# Tuning a minibinder for a tRNA-modifying enzyme

The surface this binder covers mixes exposed hydrophobic side chains with patches of positive and negative charge, spread over several loops and neighboring helices. It belongs to tRNA (uridine-5-oxyacetic acid methyl ester) 34 synthase from *Salinispira pacifica*.

Target sequence: MIKRSVPGYADIIDMIGLFARHYVQHGSNCYDLGASLGAATLAMRRNINVDGVTIHAVDNSADMLKRCGENIQWDQSRTQVELLLGDVEDIQMTDASMVVLNFTLQFIPAKRRQRIVDRIFKALRPGGVCIISEKLVFPQREGQQEVLTHMHLDFKRMQGYSDLEISQKRQSLENVLVSNSSDEIIGMFDNAGFSRSFQWFQYLSFASFFAAKATTHA

Starting 67-residue minibinder: MDILERMTKKDRHQLASFVKFLMEIPGYDPDDLPKVDMEEFSEEDRKYFKPIKEKLKKNYPELFKNS

Predicted complex (target, then binder):
Amino acid sequence: MIKRSVPGYADIIDMIGLFARHYVQHGSNCYDLGASLGAATLAMRRNINVDGVTIHAVDNSADMLKRCGENIQWDQSRTQVELLLGDVEDIQMTDASMVVLNFTLQFIPAKRRQRIVDRIFKALRPGGVCIISEKLVFPQREGQQEVLTHMHLDFKRMQGYSDLEISQKRQSLENVLVSNSSDEIIGMFDNAGFSRSFQWFQYLSFASFFAAKATTHA
Amino acid sequence: MDILERMTKKDRHQLASFVKFLMEIPGYDPDDLPKVDMEEFSEEDRKYFKPIKEKLKKNYPELFKNS
Repeated sequence: MIKRSVPGYADIIDMIGLFARHYVQHGSNCYDLGASLGAATLAMRRNINVDGVTIHAVDNSADMLKRCGENIQWDQSRTQVELLLGDVEDIQMTDASMVVLNFTLQFIPAKRRQRIVDRIFKALRPGGVCIISEKLVFPQREGQQEVLTHMHLDFKRMQGYSDLEISQKRQSLENVLVSNSSDEIIGMFDNAGFSRSFQWFQYLSFASFFAAKATTHA
Repeated sequence: MDILERMTKKDRHQLASFVKFLMEIPGYDPDDLPKVDMEEFSEEDRKYFKPIKEKLKKNYPELFKNS
């Protein structure tokens, strides 16, 4: 039995693939910013059905990109993947139809997150899309954060995690990282100029967002 | 002050790599860094992540405090 501590992760990855099938454009670039082991890159690669596309799997860790490359070599899809050693804050992006920040933005200092979203918007073609997945905070609804925290601990117990594997107190990572609310993510998309943006998924505190750049010229 | 602003770029990247790795494999809890048992990792993963965990704990102990 496969134990999971992050509910909905596989569903997010599956939907990244479906978004790629519908929105990736012929001859364009795709970017997986913070690719890690390549889950989002592979999801896009397996689902893209237009020619001339390159997926840029971006990670600051050469070791992670090596692992990503090993995972890609077992995949039979034809879409080209480039492994790109670089920092998501500095990477030059151009002519993109899809950009993914899959659990990446939360590791960028809060004051610099809007700039990354702005640069994504600039790099996207008309009709291009951005997917952001994040673990959220829920500061505005009475009791919501507490209920979701308790439900996440119960979820882990039902998955077979022992009490040793599960902290009975909230761990310090959540207490020190500046996590976004849903409104903050949507706000960053709106500020950047995306014409459509919304949250499409939530399971416990884990969420994913879709934003599209307009297809028409002003 | 955002702790990520105090961290070097390399250290932020290494934290992100560690947490995202834990998110993608079963049996580990990315929300509880102090409780991650490095002895249960494969030799390859332990060689890579154990020094990272030790450095982050030394330089940014607040990431490893239970509250």

Every structure and outcome here comes from computation, and none from a laboratory measurement. Each candidate is compared with the parent, the best design up to that point.

At the start, the binder's first helix lies across the target's Phe107 and Leu37. The following loop runs past the target's Lys135 and Lys156, while the second helix meets target Met64 and Arg67.

## I25D/D32N/S67R

The calculation disfavors I25D/D32N/S67R. Binder position 25, in the first helix, has no stable target contact as either Ile or Asp. In the loops, Asn32 gives up packing against target Gln171, and Arg67 trades serine's hydrogen bond to target Asn175 for a brush with Gln171. Any of the three mutations could be responsible.

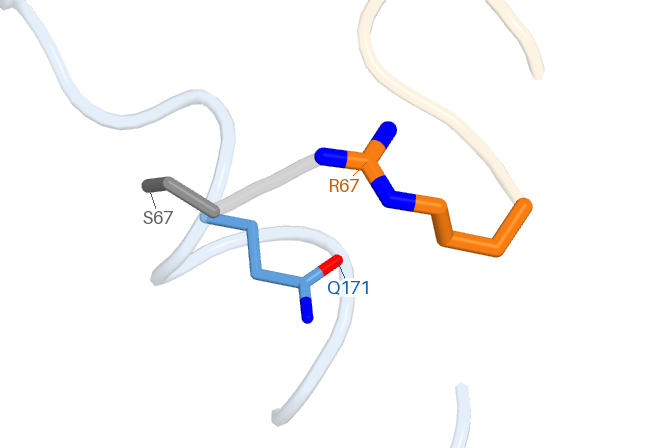
S67R near target Gln171, with the old binder overlaid on the new pose, the old side chain gray, the new one orange and the target's residues blue. Each close-up shows one of several predicted models, with close polar atoms joined by dashes; the description keeps to bonds found in a majority of the models.

## A16E/P26F/D29E

A16E/P26F/D29E is favored and becomes the parent. In the first helix, Glu16 keeps alanine's contact with target Phe107 and adds a hydrogen bond to Asn60, while Phe26 leaves target Ile2 and only grazes Arg4. The loop's Glu29 forms salt bridges with both target Lys135 and Lys156, where Asp reached only Lys156, and rests against His152 and Phe206. The two glutamates are plausible contributors, though neither is tested alone.

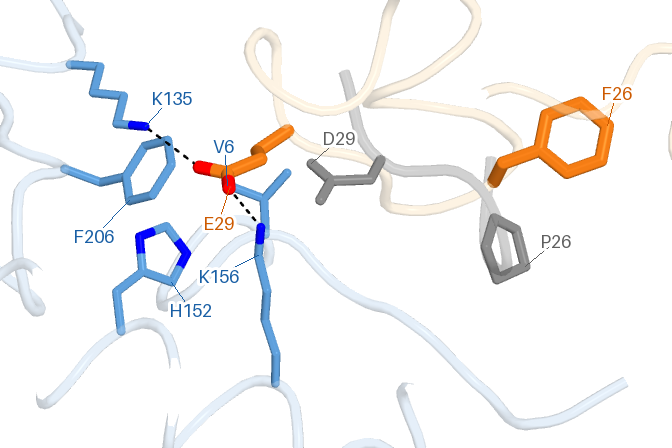
D29E and P26F in overlaid binders, with target Lys135, His152, Lys156 and Phe206.

## F26Y/E29D/K35E

F26Y/E29D/K35E comes out about level, so the parent stays. The binder's Tyr26 settles against target Ile2, and its loop residue Glu35 loses a backbone hydrogen bond to target Glu165 but removes a positive charge near Lys156. Asp29 now bridges both target Lys135 and Lys156, suggesting that either acid can serve here.

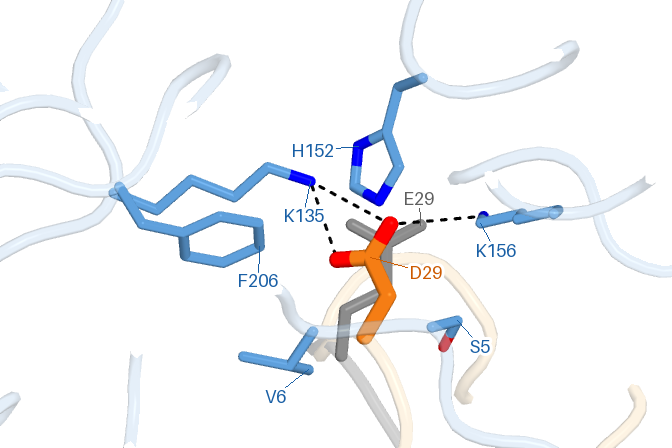
E29D among target Ser5, Lys135, His152 and Lys156.

## E16V/E24A/Y48R

The calculation strongly disfavors E16V/E24A/Y48R. All three mutations remove hydrogen bonds to the target: from Glu16 to Asn60, from Glu24 to Ser36 and the Leu37 backbone, and from the second helix's Tyr48 to Ser61. Arg48 gains a salt bridge with target Asp63 but sits near the like-charged Arg67. The polar losses probably outweigh that gain.

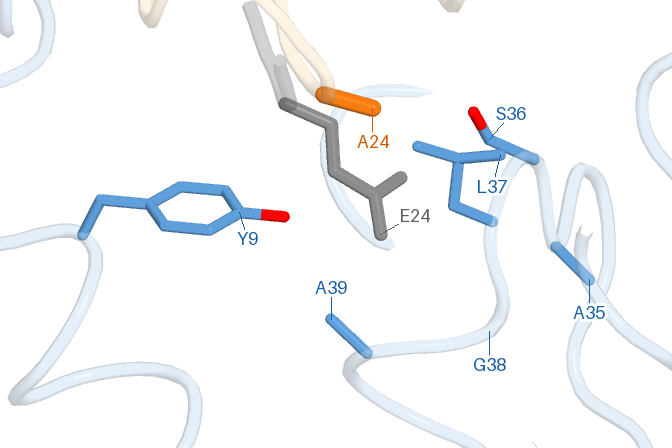
E24A beside target Ser36, Leu37, Gly38 and Ala39.

## D2M/K9Y/Y48N

D2M/K9Y/Y48N is heavily disfavored. In the parent, Asp2 hydrogen-bonds to the backbone of target Ala110, Lys9 pairs with target Asp87 and Asp90, and Tyr48 bonds to target Ser61. The candidate cannot be placed reliably on the target, so its new contacts are unknown.

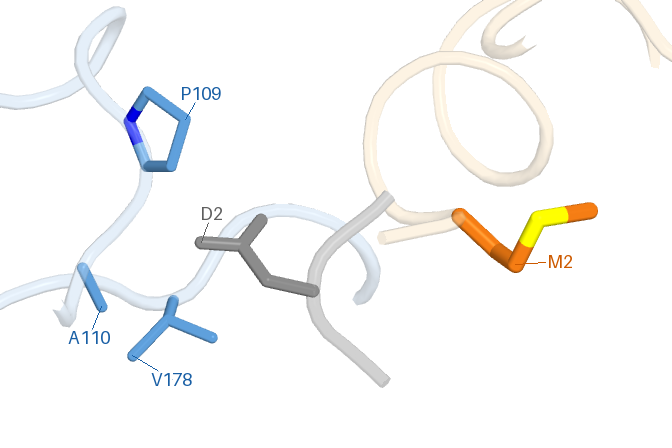
D2M laid onto the parent's pose, near target Pro109, Ala110 and Val178.

## I25M

On its own, I25M is favored by the calculation and is carried forward. Both side chains lie against target Leu37 from the end of the binder's first helix. Flexible, unbranched methionine may fit more comfortably, but the contacts themselves do not explain the gain.

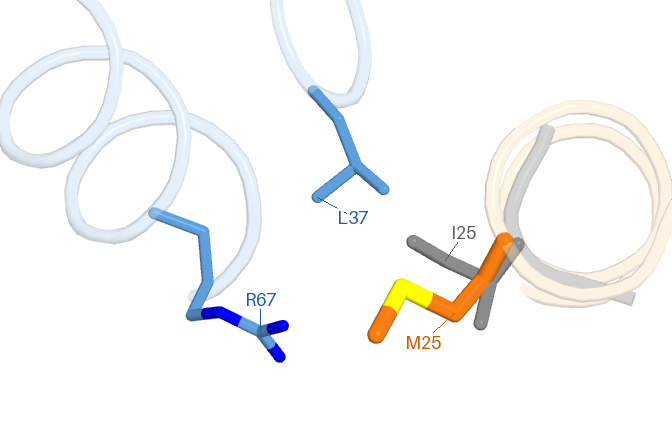
I25M with target Leu37 and Arg67.

## E16F/F21L/E29N

E16F/F21L/E29N is disfavored by a wide margin. The binder's Phe16 lies against target Gly34, Thr104 and Phe107 but loses the Asn60 hydrogen bond. Leu21 preserves contact with target Leu37 and Met64. Neutral Asn29 forfeits both lysine salt bridges, a likely part of the cost.

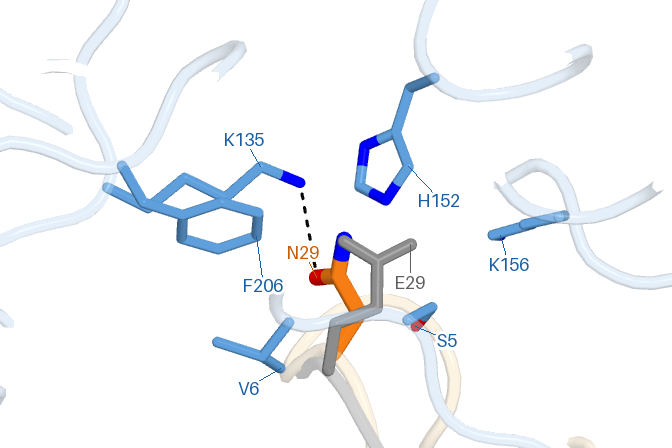
E29N facing target Lys135, His152, Lys156 and Phe206.

## H13E/E29P/Y48R

The calculation sharply disfavors H13E/E29P/Y48R. In the first helix, Glu13 loses histidine's contacts with target Asn60 and Asp87, perhaps because the two acids repel. Binder Pro29 cannot form salt bridges, and Arg48 again exchanges the bond to target Ser61 for a pairing with Asp63. The whole binder shifts, making the causes hard to separate.

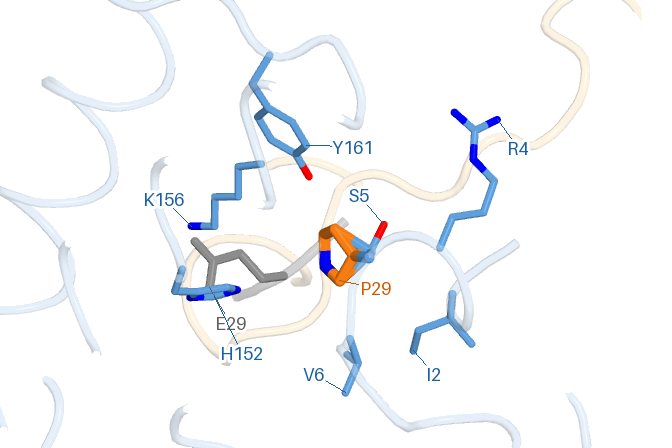
E29P with target Ile2, Val6, Lys156 and Tyr161.

## D32E

D32E makes essentially no difference and is not kept. The binder's longer loop residue retains its salt bridge to target Lys156 and reaches Lys169 and Tyr161, but lets go of Ser5. These gains and losses may simply cancel.

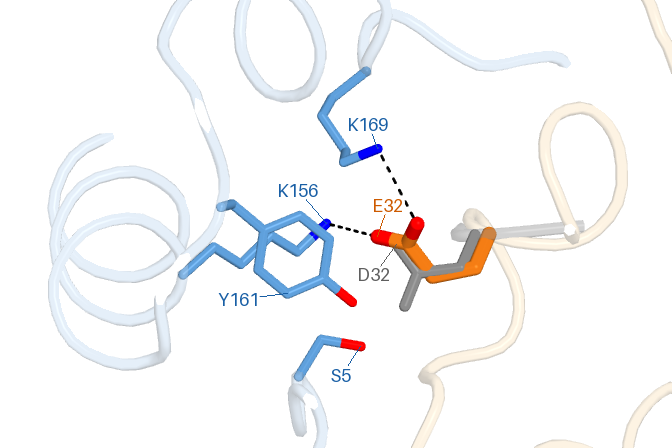
D32E among target Ser5, Lys156, Tyr161 and Lys169.

## E29T

The single mutation E29T is disfavored. Binder Thr29 still touches target His152 and Phe206, but the salt bridges to Lys135 and Lys156 disappear, along with hydrogen bonds to Ser5 and His152. With only one residue changed, this is good reason to infer that the pair of lysines prefers an acidic partner.

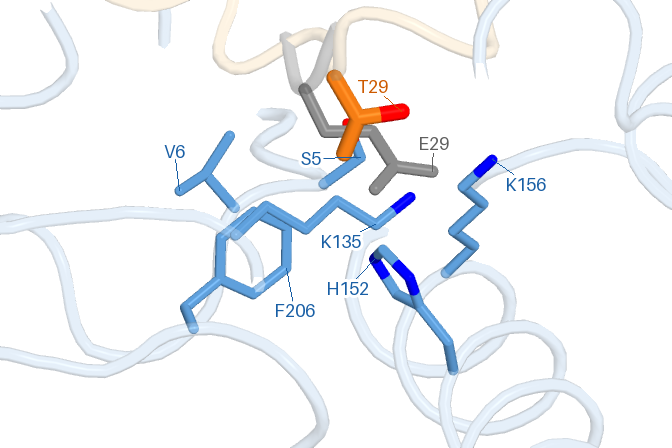
E29T near target Lys135, His152, Lys156 and Phe206.

## D2E/F26S/F49I

D2E/F26S/F49I is strongly disfavored by the calculation. Binder Glu2 preserves the bond to target Ala110, and position 26 only skims the target before and after. In the second helix, Ile49 loses phenylalanine's contact with target Met64, while binder Leu4 separates from target Ile108. Lost hydrophobic packing may contribute, though these modest changes do not fully explain so large a drop.

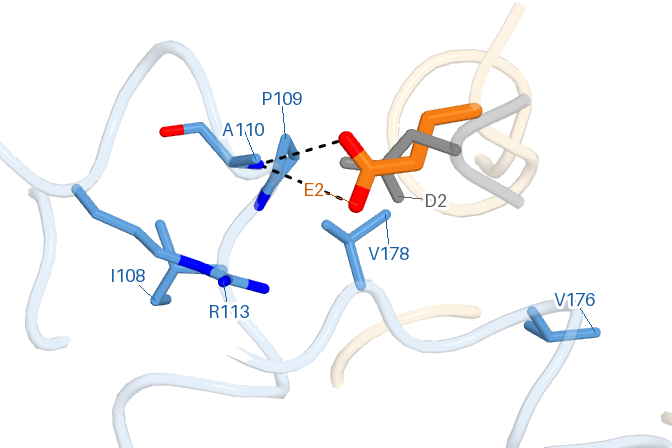
D2E beside target Pro109, Ala110 and Val178.

## V19G/P30L/N59K

The calculation favors V19G/P30L/N59K, which becomes the parent. Binder Gly19 nearly abandons target Phe107, while loop position 30 switches from target Phe206 to Phe107 and Leu173. Leucine may be covering hydrophobic surface that valine vacates. Binder position 59 has no lasting target contact either way, and Glu24 gains hydrogen bonds to the target backbone at Gly38 and Ala39. No one mutation can take the credit.

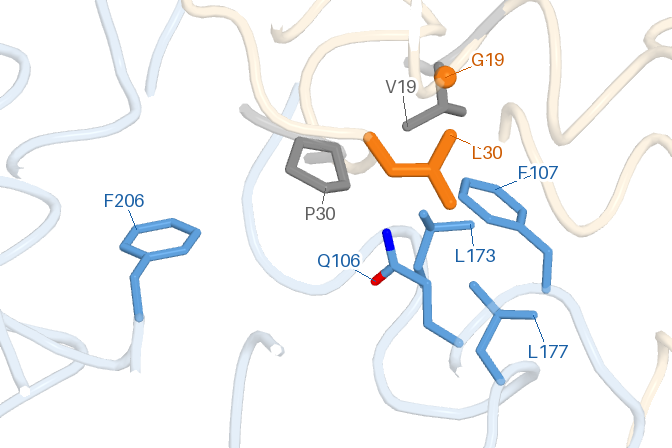
P30L and V19G around target Phe107, Leu173 and Phe206.

## D31S

The calculation is indifferent to D31S, and the parent stands. Binder Ser31 touches target Gln171, giving up aspartate's salt bridge to Lys135 and contacts with Lys169 and Leu173. That charge may be dispensable because binder Glu29 already pairs with the same lysine.

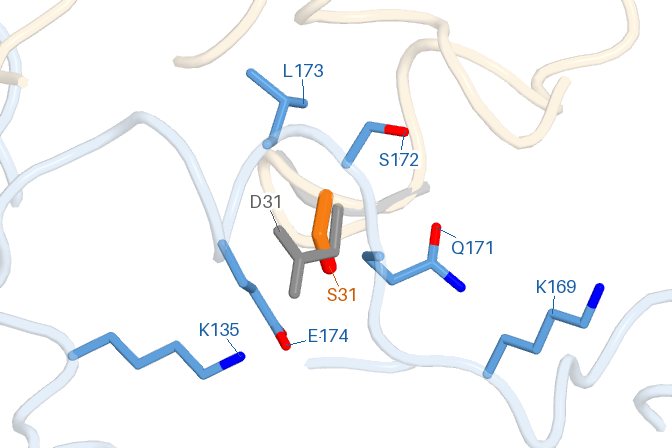
D31S with target Lys135, Lys169, Gln171 and Leu173.

## E5D

E5D is neither favored nor disfavored, so Glu5 stays. Near the binder's N-terminus, the shorter acid loses its salt bridge to target Lys111. This pairing apparently adds little, as is common for charges that water can reach.

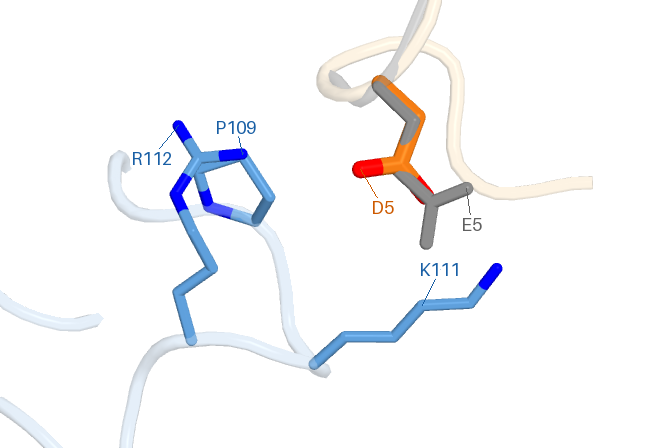
E5D near target Pro109, Lys111 and Arg112.

## E16R/Y28W/D32Y

E16R/Y28W/D32Y is disfavored. Binder Arg16 stays against target Phe107 without bonding to Asn60, and the loop's Trp28 swaps contact with target Ile2 for a hydrogen bond to the Lys3 backbone. Tyr32 leans on target Tyr161 but loses the Ser5 bond and the salt bridges to Lys156 and Lys169. Removing two well-paired acids is a plausible cause.

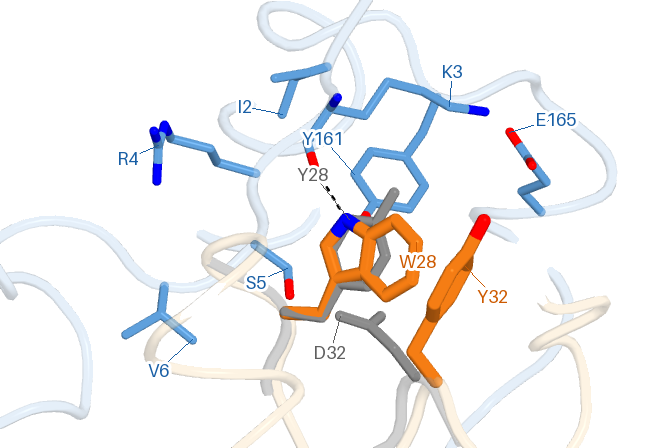
Y28W and D32Y with target Ile2, Lys3, Ser5 and Tyr161.

## The resulting design

The best design is the V19G/P30L/N59K candidate, which also inherits A16E/P26F/D29E and I25M. The calculation strongly favors it over the start, and its interface is predicted with confidence.

Final sequence: MDILERMTKKDRHQLESFGKFLMEMFGYELDDLPKVDMEEFSEEDRKYFKPIKEKLKKKYPELFKNS

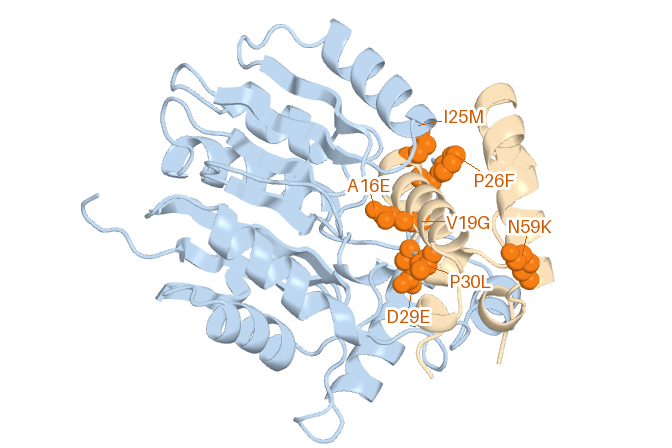
The whole final complex, with the target pale blue, the binder pale orange and side chains that differ from the start as orange spheres.

## What this target wants from a binder

The predictions favor an acidic loop facing the target's lysines. The clearest case is binder position 29, where Glu, and probably Asp, suits target Lys135 and Lys156. Position 32 accepts either acid, while the salt bridges from positions 5 and 31 each appear expendable.

Hydrophobic patches call for hydrophobic partners. Met is preferred to Ile at binder position 25, against target Leu37. With less certainty, since they change alongside other residues, Leu30 suits target Phe107 and Leu173, and Phe49 suits target Met64.

Along the binder's helices, the modelled interface uses hydrogen-bonding side chains: Glu16 to target Asn60, Glu24 to the target backbone at Gly38 and Ala39, Tyr48 to target Ser61, and the never-mutated Lys20 to target Thr104. Every candidate replacing Glu16, Glu24 or Tyr48 is disfavored, though always with other mutations present. The predictions argue against neutralizing position 29 and against trading these polar contacts for packing alone.